Interface mutations in a nanobody designed against a PRY1-like protein

Target, protein PRY1-like isoform X2 from Macrosiphini (possibly a single domain of it): MALNDLSQNWANELAKRDVASHRPNNAYGENIYTIKSTEQVTELGIKAVNSWYNEIKYFDFQGSNDDMAASTKAFHFTQVIWKDSSELGVGASKSSKSGKLYVVCNYDPHGNIRSQFKDQVLQPSAGVP

Starting nanobody: EVQLLESGGGLVQAGDSLRLSCAASGRIDNIYAEGWFRQAPGKEREFVAAIYWNGGNTYYADSVKGRFTISRDNAKNTVYLQMNSLKPEDTAIYYCAALQYSDGDDPDDPGDYNYWGQGTQVTVSS

In silico complex, binder last:
């Protein structure tokens, strides 16, 4: 619950500024999704997760930790599935300026630790591409 | 639990060169980038240069491009800042910093850096 409040607070700030940027000095993992849409807020979570997960196409499960740590285009995906990130906070807000919607997720503990990708980012079951 | 130790600062004259070193120890396998920041009296800490852990990407503030070069010796876990053509406005305390977490953004924001050295004074007299 405290992580939801933190995430919602940041989503509100992003919507006010109308810019996607990470919270300064953030001790948590953080994924940010933006979209300009008339869709319901309840569907934003699904769109955000799908967008982040689709970065799986940039991730090589057969690589070394160094290879994985260099694949920064996949870092939303790797945070989403990071094994030890056990708590999630979610917030969302809409900019009155642009109409853009901002979804902020925070993960505790943070993921994407350079030395731990092979242990933390496990290949999905083969039956679900 | 990363320790950063700067060295190489000192007093030099305008036009001189100086090389700063930053030796890293501890749990350095988690570090994505190392950078140099500087702070002149009465001013906020500003970005100077950064280098990714694998040496592949380097970044420079506009004010130092062409004069400063950042480099990395992986065997020694040491990052260097070669400062050429020094000017009095380069006078500052220079801090080495290490960035533990990356989302792919440029590593030029001091707020994103997790570990900091104690700083080394560079003074450039006219």
């Amino acid at each position: 619950m405290a992580l939801n409040d933190l995430s919602q607070n940041w989503a509100n700030e992003l919507a006010k500024r109308d810019v996607a940027s990470h919270r300064p000095n953030n001790a948590y993992g953080e994924n940010i999704y933006t979209i300009k849409s008339t869709e319901q807020v309840t569907e934003l979570g699904i769109k955000a997760v799908n967008s982040w997960y689709n970065e799986i196409k940039y991730f090589d499960f057969q690589g070394s930790n160094d290879d994985m740590a260099a694949s920064t285009k996949a870092f939303h995906f790797t945070q989403v599935i990071w094994k030890d990130s056990s708590e999630l906070g979610v917030g969302a807000s809409k900019s009155s300026k642009s109409g853009k919607l901002y979804v902020v997720c925070n993960y505790d503990p943070h993921g994407n630790i350079r030395s731990q990708f092979k242990d933390q980012v496990l290949q999905p079951s083969a039956g679900v591409p | 639990e990363v320790q950063l130790l700067e060295s190489g600062g000192g007093l030099v004259q305008a036009g001189d060169s100086l090389r700063l070193s930053c030796a890293a120890s501890g749990r350095i396998d988690n570090i994505y980038a190392e950078g140099w920041f500087r702070q002149a009296p009465g001013k906020e800490r500003e970005f100077v240069a950064a280098i990714y852990w694998n040496g592949g990407n380097t970044y420079y503030a506009d004010s130092v491009k062409g004069r400063f070069t950042i480099s990395r010796d992986n065997a020694k876990n040491t990052v260097y800042l070669q400062m050429n053509s020094l000017k009095p406005e380069d006078t500052a305390i220079y801090y080495c910093a290490a960035l533990q977490y990356s989302d792919g953004d440029d590593p030029d924001d001091p707020g994103d850096y997790n570990y900091w050295g104690q700083g080394t004074q560079v003074t450039v007299s006219s």

The site on the target consisted largely of loops, including Ser21 to Tyr28 and His110 to Arg114. Helices contributed Asp66, Ala69, Ala70, Phe75 and His76, with Thr72 in a loop between them, and a strand supplied Gly29 and Glu30. All structures and outcomes described here were computed, and none was measured experimentally. Residues are numbered sequentially along each chain, without an antibody numbering scheme. Each design was made from, and compared with, the best so far, termed the parent.

Design 1. Two CDR3 mutations were made, tyrosine 101 to arginine and aspartate 103 to asparagine. Neither original residue had assignable contacts, because the starting nanobody could not be placed reliably on the target. The design ranked worse and was discarded. It also lacked a dependable pose, leaving no structural explanation.

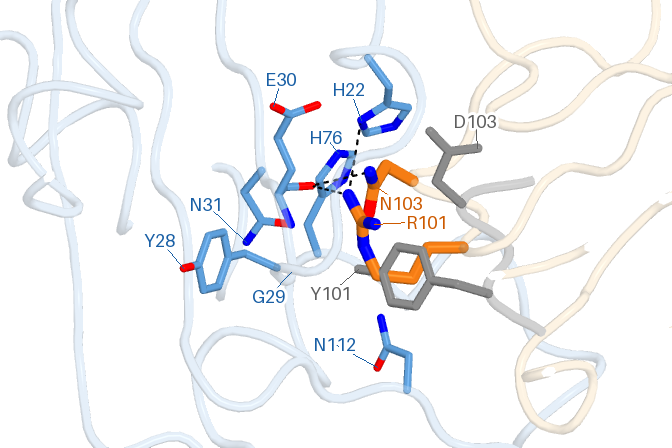
Tyrosine 101 to arginine and aspartate 103 to asparagine near target His22, Glu30 and His76, with old side chains in gray, new ones in orange and target residues in blue. Dashes in these pictures mark polar contacts in a single prediction; the text follows the consensus of the predictions, so the two can differ.

Design 2. Glycine 111 in CDR3, likewise without known contacts, was mutated to asparagine. This design ranked better and became the parent. A credible pose emerged, with the binder's Asn111 resting against target Ser21. The small polar side chain may have suited this polar loop, or replacing a flexible glycine may have steadied CDR3.

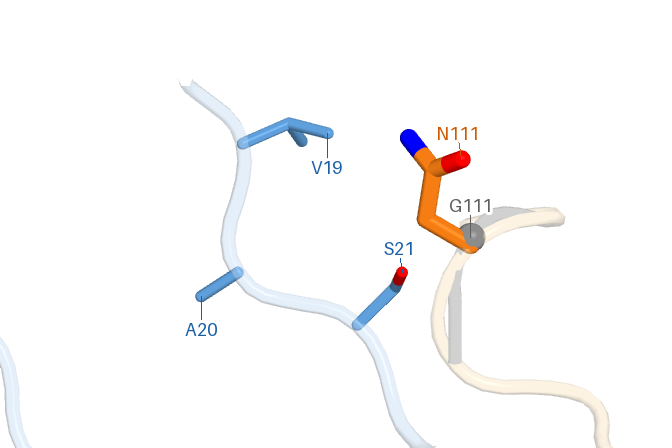
Glycine 111 to asparagine, with the binders superposed, beside target Val19, Ala20 and Ser21.

Design 3. In CDR1, aspartate 29 was mutated to methionine and isoleucine 31 to leucine. Asp29 had lain against target Ile113, and both residues had hydrogen-bonded through their backbones to target Arg114. The ranking was far worse, and the parent was kept. No reliable pose remained. Since backbone bonds depend on loop shape, either mutation may have acted by distorting CDR1.

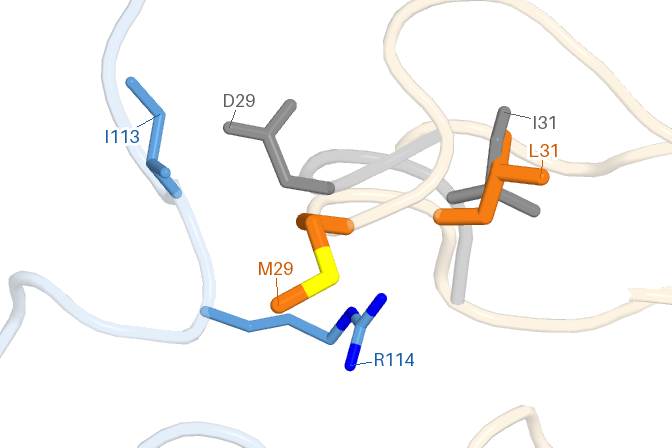
Aspartate 29 to methionine and isoleucine 31 to leucine, with the binders superposed, near target Ile113 and Arg114.

Design 4. Asparagine 30 in CDR1 was mutated to isoleucine, and serine 102 in CDR3 to glycine. The asparagine had touched target His110, and the serine target Thr72 and Phe75. The pair ranked better, and both were carried forward. Ile30 stayed against His110, Gly102 only grazed the serine's partners, and the binder's Asp103 gained contact with target His22. Isoleucine may have covered the histidine ring more fully, or glycine may have let CDR3 settle differently; their effects were not separated.

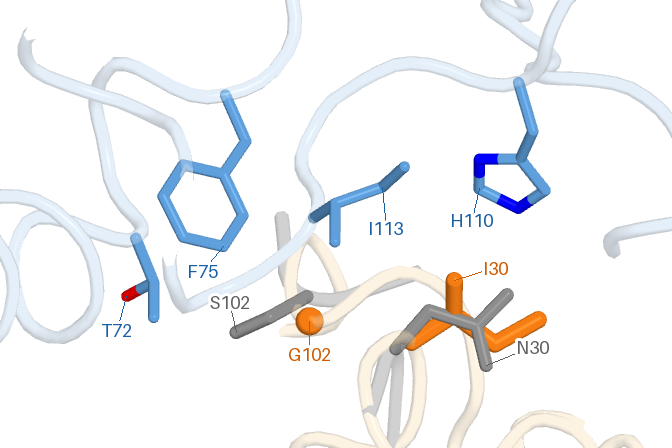
Asparagine 30 to isoleucine and serine 102 to glycine, with target Thr72, Phe75, His110 and Ile113.

Design 5. Leucine 99, a CDR3 residue with no persistent target contact, was mutated to arginine. The ranking was essentially unchanged, so leucine stayed. Arginine found no lasting partner either, which probably explained why such a different side chain was tolerated.

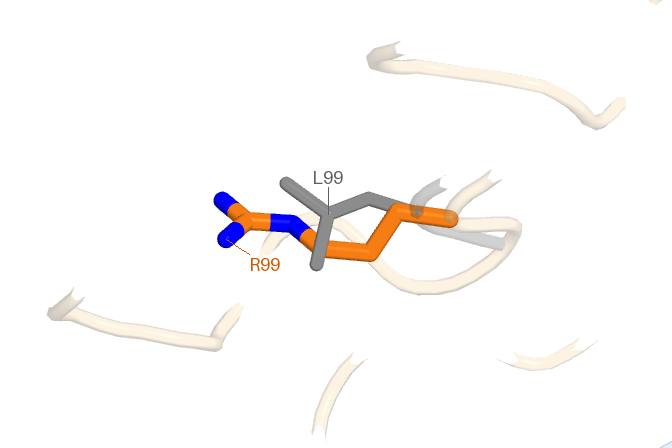
Leucine 99 to arginine, with no target residue close enough to be drawn.

Design 6. Tryptophan 53 in CDR2 was mutated to isoleucine, together with aspartate 103 to asparagine. The tryptophan had lain against target Asp66, Ala69 and Arg114, while the aspartate had contacted and hydrogen-bonded to target His22 and His76. This combination ranked worse than the parent and was dropped. Ile53 reached only Arg114, and Asn103 lost its hydrogen bonds, merely brushing target Thr72, Lys73, Phe75 and His76. Losing either the broad indole surface or a carboxylate suited to histidine partners could have been responsible.

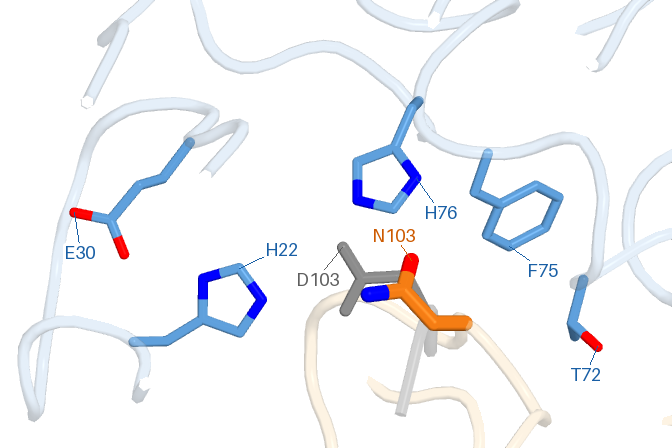
Aspartate 103 to asparagine, with target His22, Glu30, Thr72, Phe75 and His76.

Design 7. Aspartate 29 was mutated to serine and tyrosine 32 to phenylalanine, both in CDR1. Asp29 had adjoined target Ile113 and Arg114. Tyr32 had nestled against target Ala69, Phe75 and Arg114 and hydrogen-bonded to the backbone of target Asn112. The design ranked far worse and was set aside. It could no longer be placed with confidence. Phenylalanine preserved the ring but lacked the hydroxyl, suggesting that the bond to Asn112 mattered, although the loss of Asp29 could equally have been the cause.

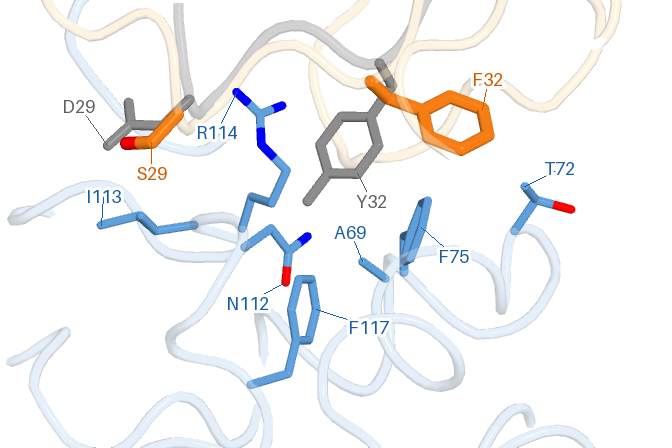
Tyrosine 32 to phenylalanine and aspartate 29 to serine, near target Ala69, Phe75, Asn112, Ile113 and Arg114.

Design 8. Tyrosine 101 alone was mutated to methionine. In the parent it had lain against target His22, Gly29, Glu30 and His110, with hydrogen bonds to target Asn26 and the backbone of target Tyr28. Methionine ranked worse and was not retained. It contacted target Phe75 and His76 instead, and the binder's Trp53 lost touch with target Asp66 and Ala69. A flexible, nonpolar chain apparently could not replace a ring with a polar tip.

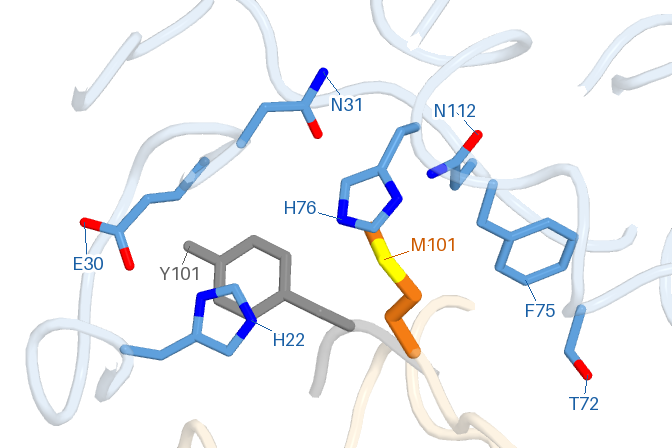
Tyrosine 101 to methionine, with target His22, Glu30, Phe75 and His76.

Design 9. Tyrosine 101 was mutated to leucine and tyrosine 115, also in CDR3, to glutamine. The former had occupied the pocket around target His22 and Glu30, and the latter had leaned on target Asn25. Again the ranking was worse, and the parent stood. Leu101 remained against His22 and Glu30, with a backbone hydrogen bond to His22, and Gln115 bonded to Asn25. However, the tyrosine's bonds to target Asn26 and Tyr28 disappeared, as did those from the binder's Gln100 to target Asn26 and His110. These losses may have outweighed the gains, though neither mutation was tested alone.

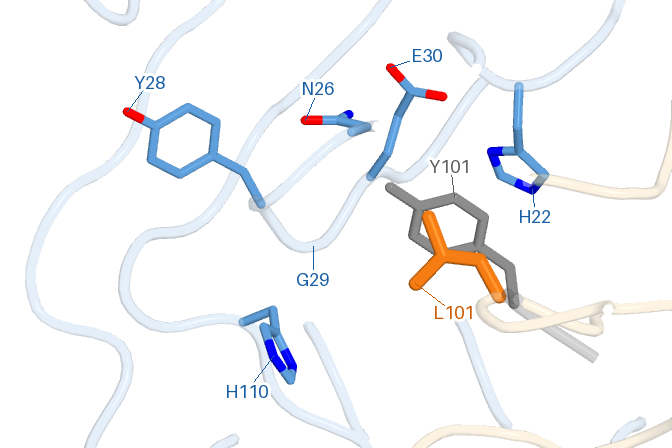
Tyrosine 101 to leucine, with target His22, Asn26, Tyr28, Gly29, Glu30 and His110.

Design 10. Tyrosine 101, whose ring had touched target Glu30 and the flanking histidines, was mutated to lysine. The design ranked worse, leaving tyrosine in place. Lys101 lay against target Thr72 and Phe75 and formed no salt bridge with Glu30. A complementary charge thus seemed insufficient to hold a side chain in the tyrosine's pocket.

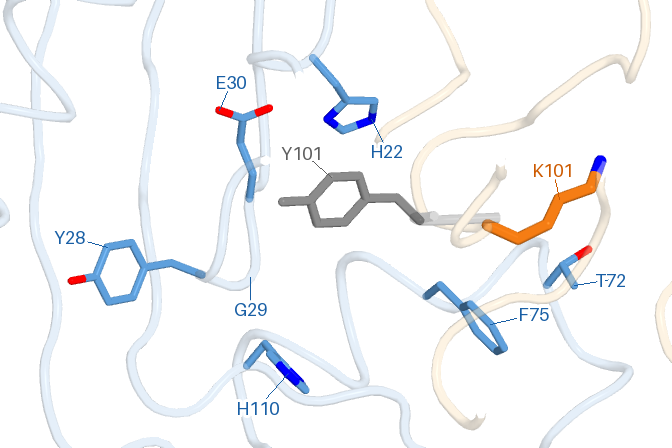
Tyrosine 101 to lysine, with target His22, Glu30, Thr72, Phe75 and His110.

Design 11. Arginine 27 in CDR1 was mutated to methionine and tryptophan 53 to asparagine. The arginine had only skimmed target Ala27, His110 and Ile113, whereas the tryptophan had covered target Asp66, Ala69 and Arg114. A far worse ranking followed, and neither mutation was kept. The pose became unreliable. Removal of the large ring was the likelier cause, in keeping with design 6, but a role for the binder's Arg27 could not be excluded.

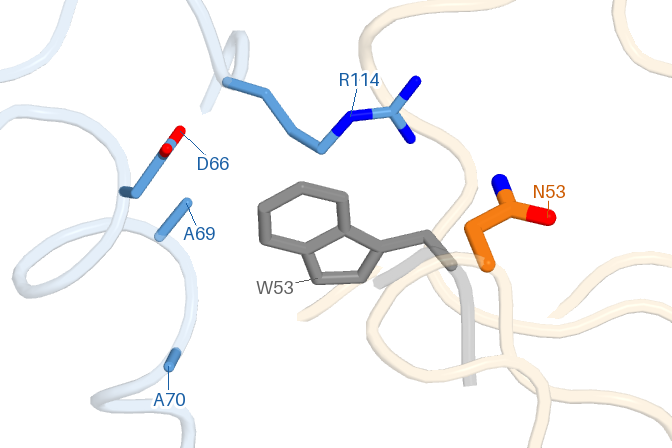
Tryptophan 53 to asparagine, with target Asp66, Ala69, Ala70 and Arg114.

Design 12. In CDR1, isoleucine 28 was mutated to leucine and tyrosine 32 to isoleucine. Ile28 had hydrogen-bonded through its backbone to target Arg114, and Tyr32 had engaged target Ala69, Phe75, Asn112 and Arg114. This design ranked far worse and was abandoned. The pose shifted: Leu28 kept its bond, but Ile32 made only glancing contact with target Ala69, Thr72 and Phe75. The binder's Tyr101 moved against target Ala69, Phe75 and Asn112, suggesting that isoleucine had left the space of Tyr32 unfilled.

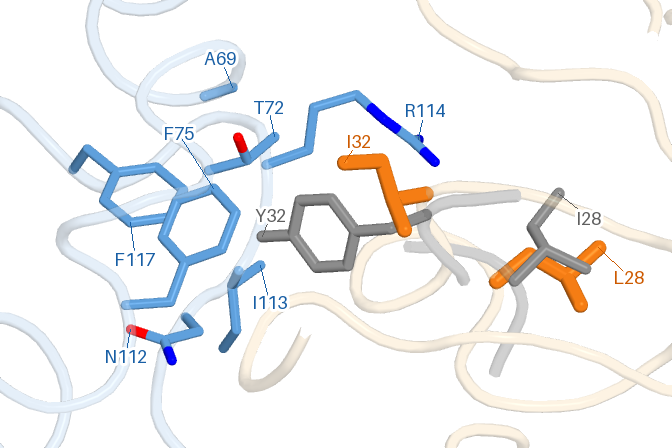
Tyrosine 32 to isoleucine and isoleucine 28 to leucine, near target Ala69, Thr72, Phe75 and Arg114.

Design 13. Tyrosine 32 was mutated to methionine, and asparagine 114 in CDR3 to aspartate. The tyrosine had bridged target Ala69 and Phe75 to the Asn112 loop, and the asparagine had shared a backbone hydrogen bond with target Asn25. The result ranked far worse, so the parent remained. No trustworthy pose was obtained. Every replacement of Tyr32 had removed its hydroxyl and fared badly, which implicated this residue, although each had come with a second mutation.

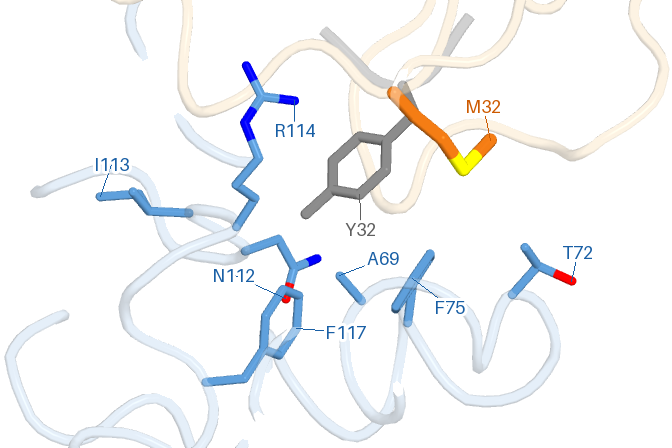
Tyrosine 32 to methionine, with target Ala69, Phe75, Asn112 and Arg114.

Design 14. Tyrosine 101, the hydrogen-bonding partner of target Asn26 and Tyr28, was mutated to threonine. Threonine ranked worse and was not adopted. It scarcely reached target His22, Phe75 and Asn112, and the binder's Gln100 and Asp103 lost their bonds to target Asn26 and His22, respectively. A hydroxyl on a short side chain was seemingly inadequate. Taken together, the variants suggested that this position needed both the ring and its distant hydroxyl.

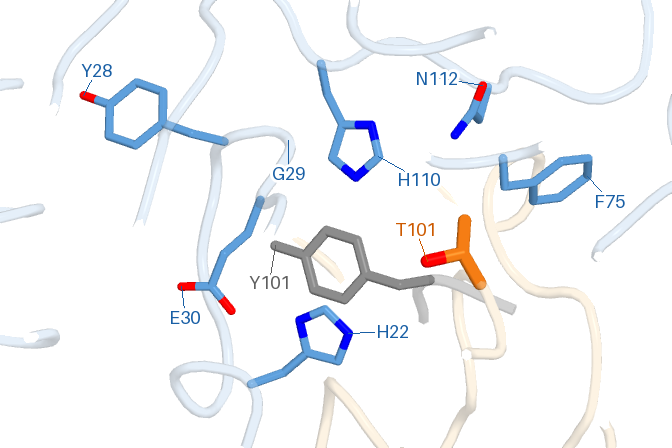
Tyrosine 101 to threonine, with target His22, Glu30, Phe75, His110 and Asn112.

Design 15. Tyrosine 52 in CDR2 was mutated to phenylalanine and leucine 99 to aspartate. Neither had maintained contact with the target. The design ranked far better, and both mutations were retained. Phe52 settled against target Ala70 and Thr72, while Asp99 remained out of contact. The binder's Trp53 and Tyr115 gained hydrogen bonds to the backbones of target Ala69 and Asn26, respectively, and its Asn111 touched target Ser21. Removing the hydroxyl may have let the ring approach a largely nonpolar patch, but Asp99 could also have helped indirectly by shaping CDR3.

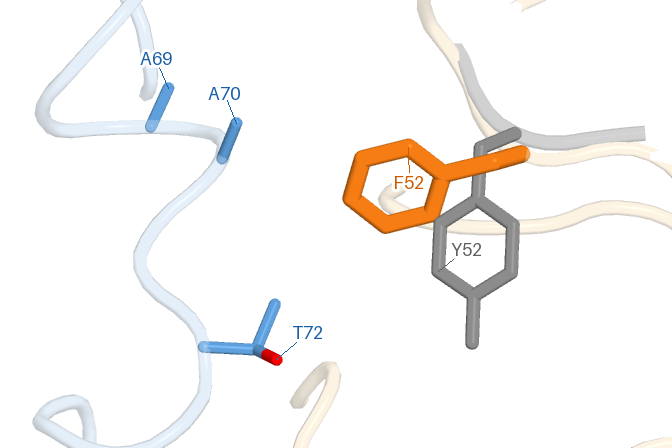
Tyrosine 52 to phenylalanine, with target Ala69, Ala70 and Thr72.

Design 15 was the best overall and ranked far better than the start, with an interface predicted at moderate confidence. It carried Ile30, Phe52, Asp99, Gly102 and Asn111.

Final nanobody: EVQLLESGGGLVQAGDSLRLSCAASGRIDIIYAEGWFRQAPGKEREFVAAIFWNGGNTYYADSVKGRFTISRDNAKNTVYLQMNSLKPEDTAIYYCAADQYGDGDDPDDPNDYNYWGQGTQVTVSS

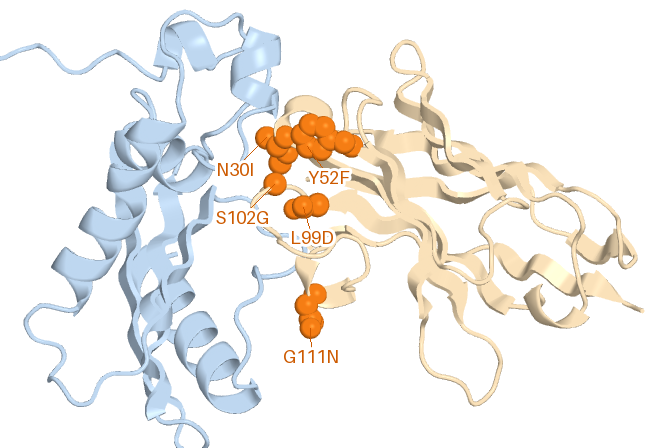
The final complex, with the target in pale blue, the binder in pale orange and side chains that differ from the start as orange spheres.

The predictions favored a binder that presented aromatic side chains to this target. The firmest evidence was for Tyr101, with its ring against target His22, Gly29, Glu30 and His110 and its hydrogen bonds to target Asn26 and Tyr28. Paired mutations also supported the binder's Tyr32 against target Ala69, Phe75 and the Asn112 loop, Trp53 across target Asp66, Ala69 and Arg114, and Phe52 on target Ala70 and Thr72.

Around these rings, the favored binder kept Asp29 and a CDR1 backbone bonded to target Arg114, with Ile30 against target His110. In CDR3, it placed Asp103 between target His22 and His76, and Asn111 beside target Ser21, the only improvement traced to a single mutation. Its Gln100, Asn114 and Tyr115 hydrogen-bonded along target Asn25 and Asn26, while position 99 accepted either charge. The predictions argued against replacing Tyr101 and, less conclusively, against removing the hydroxyl of Tyr32, shrinking Trp53 or neutralizing Asp29 or Asp103.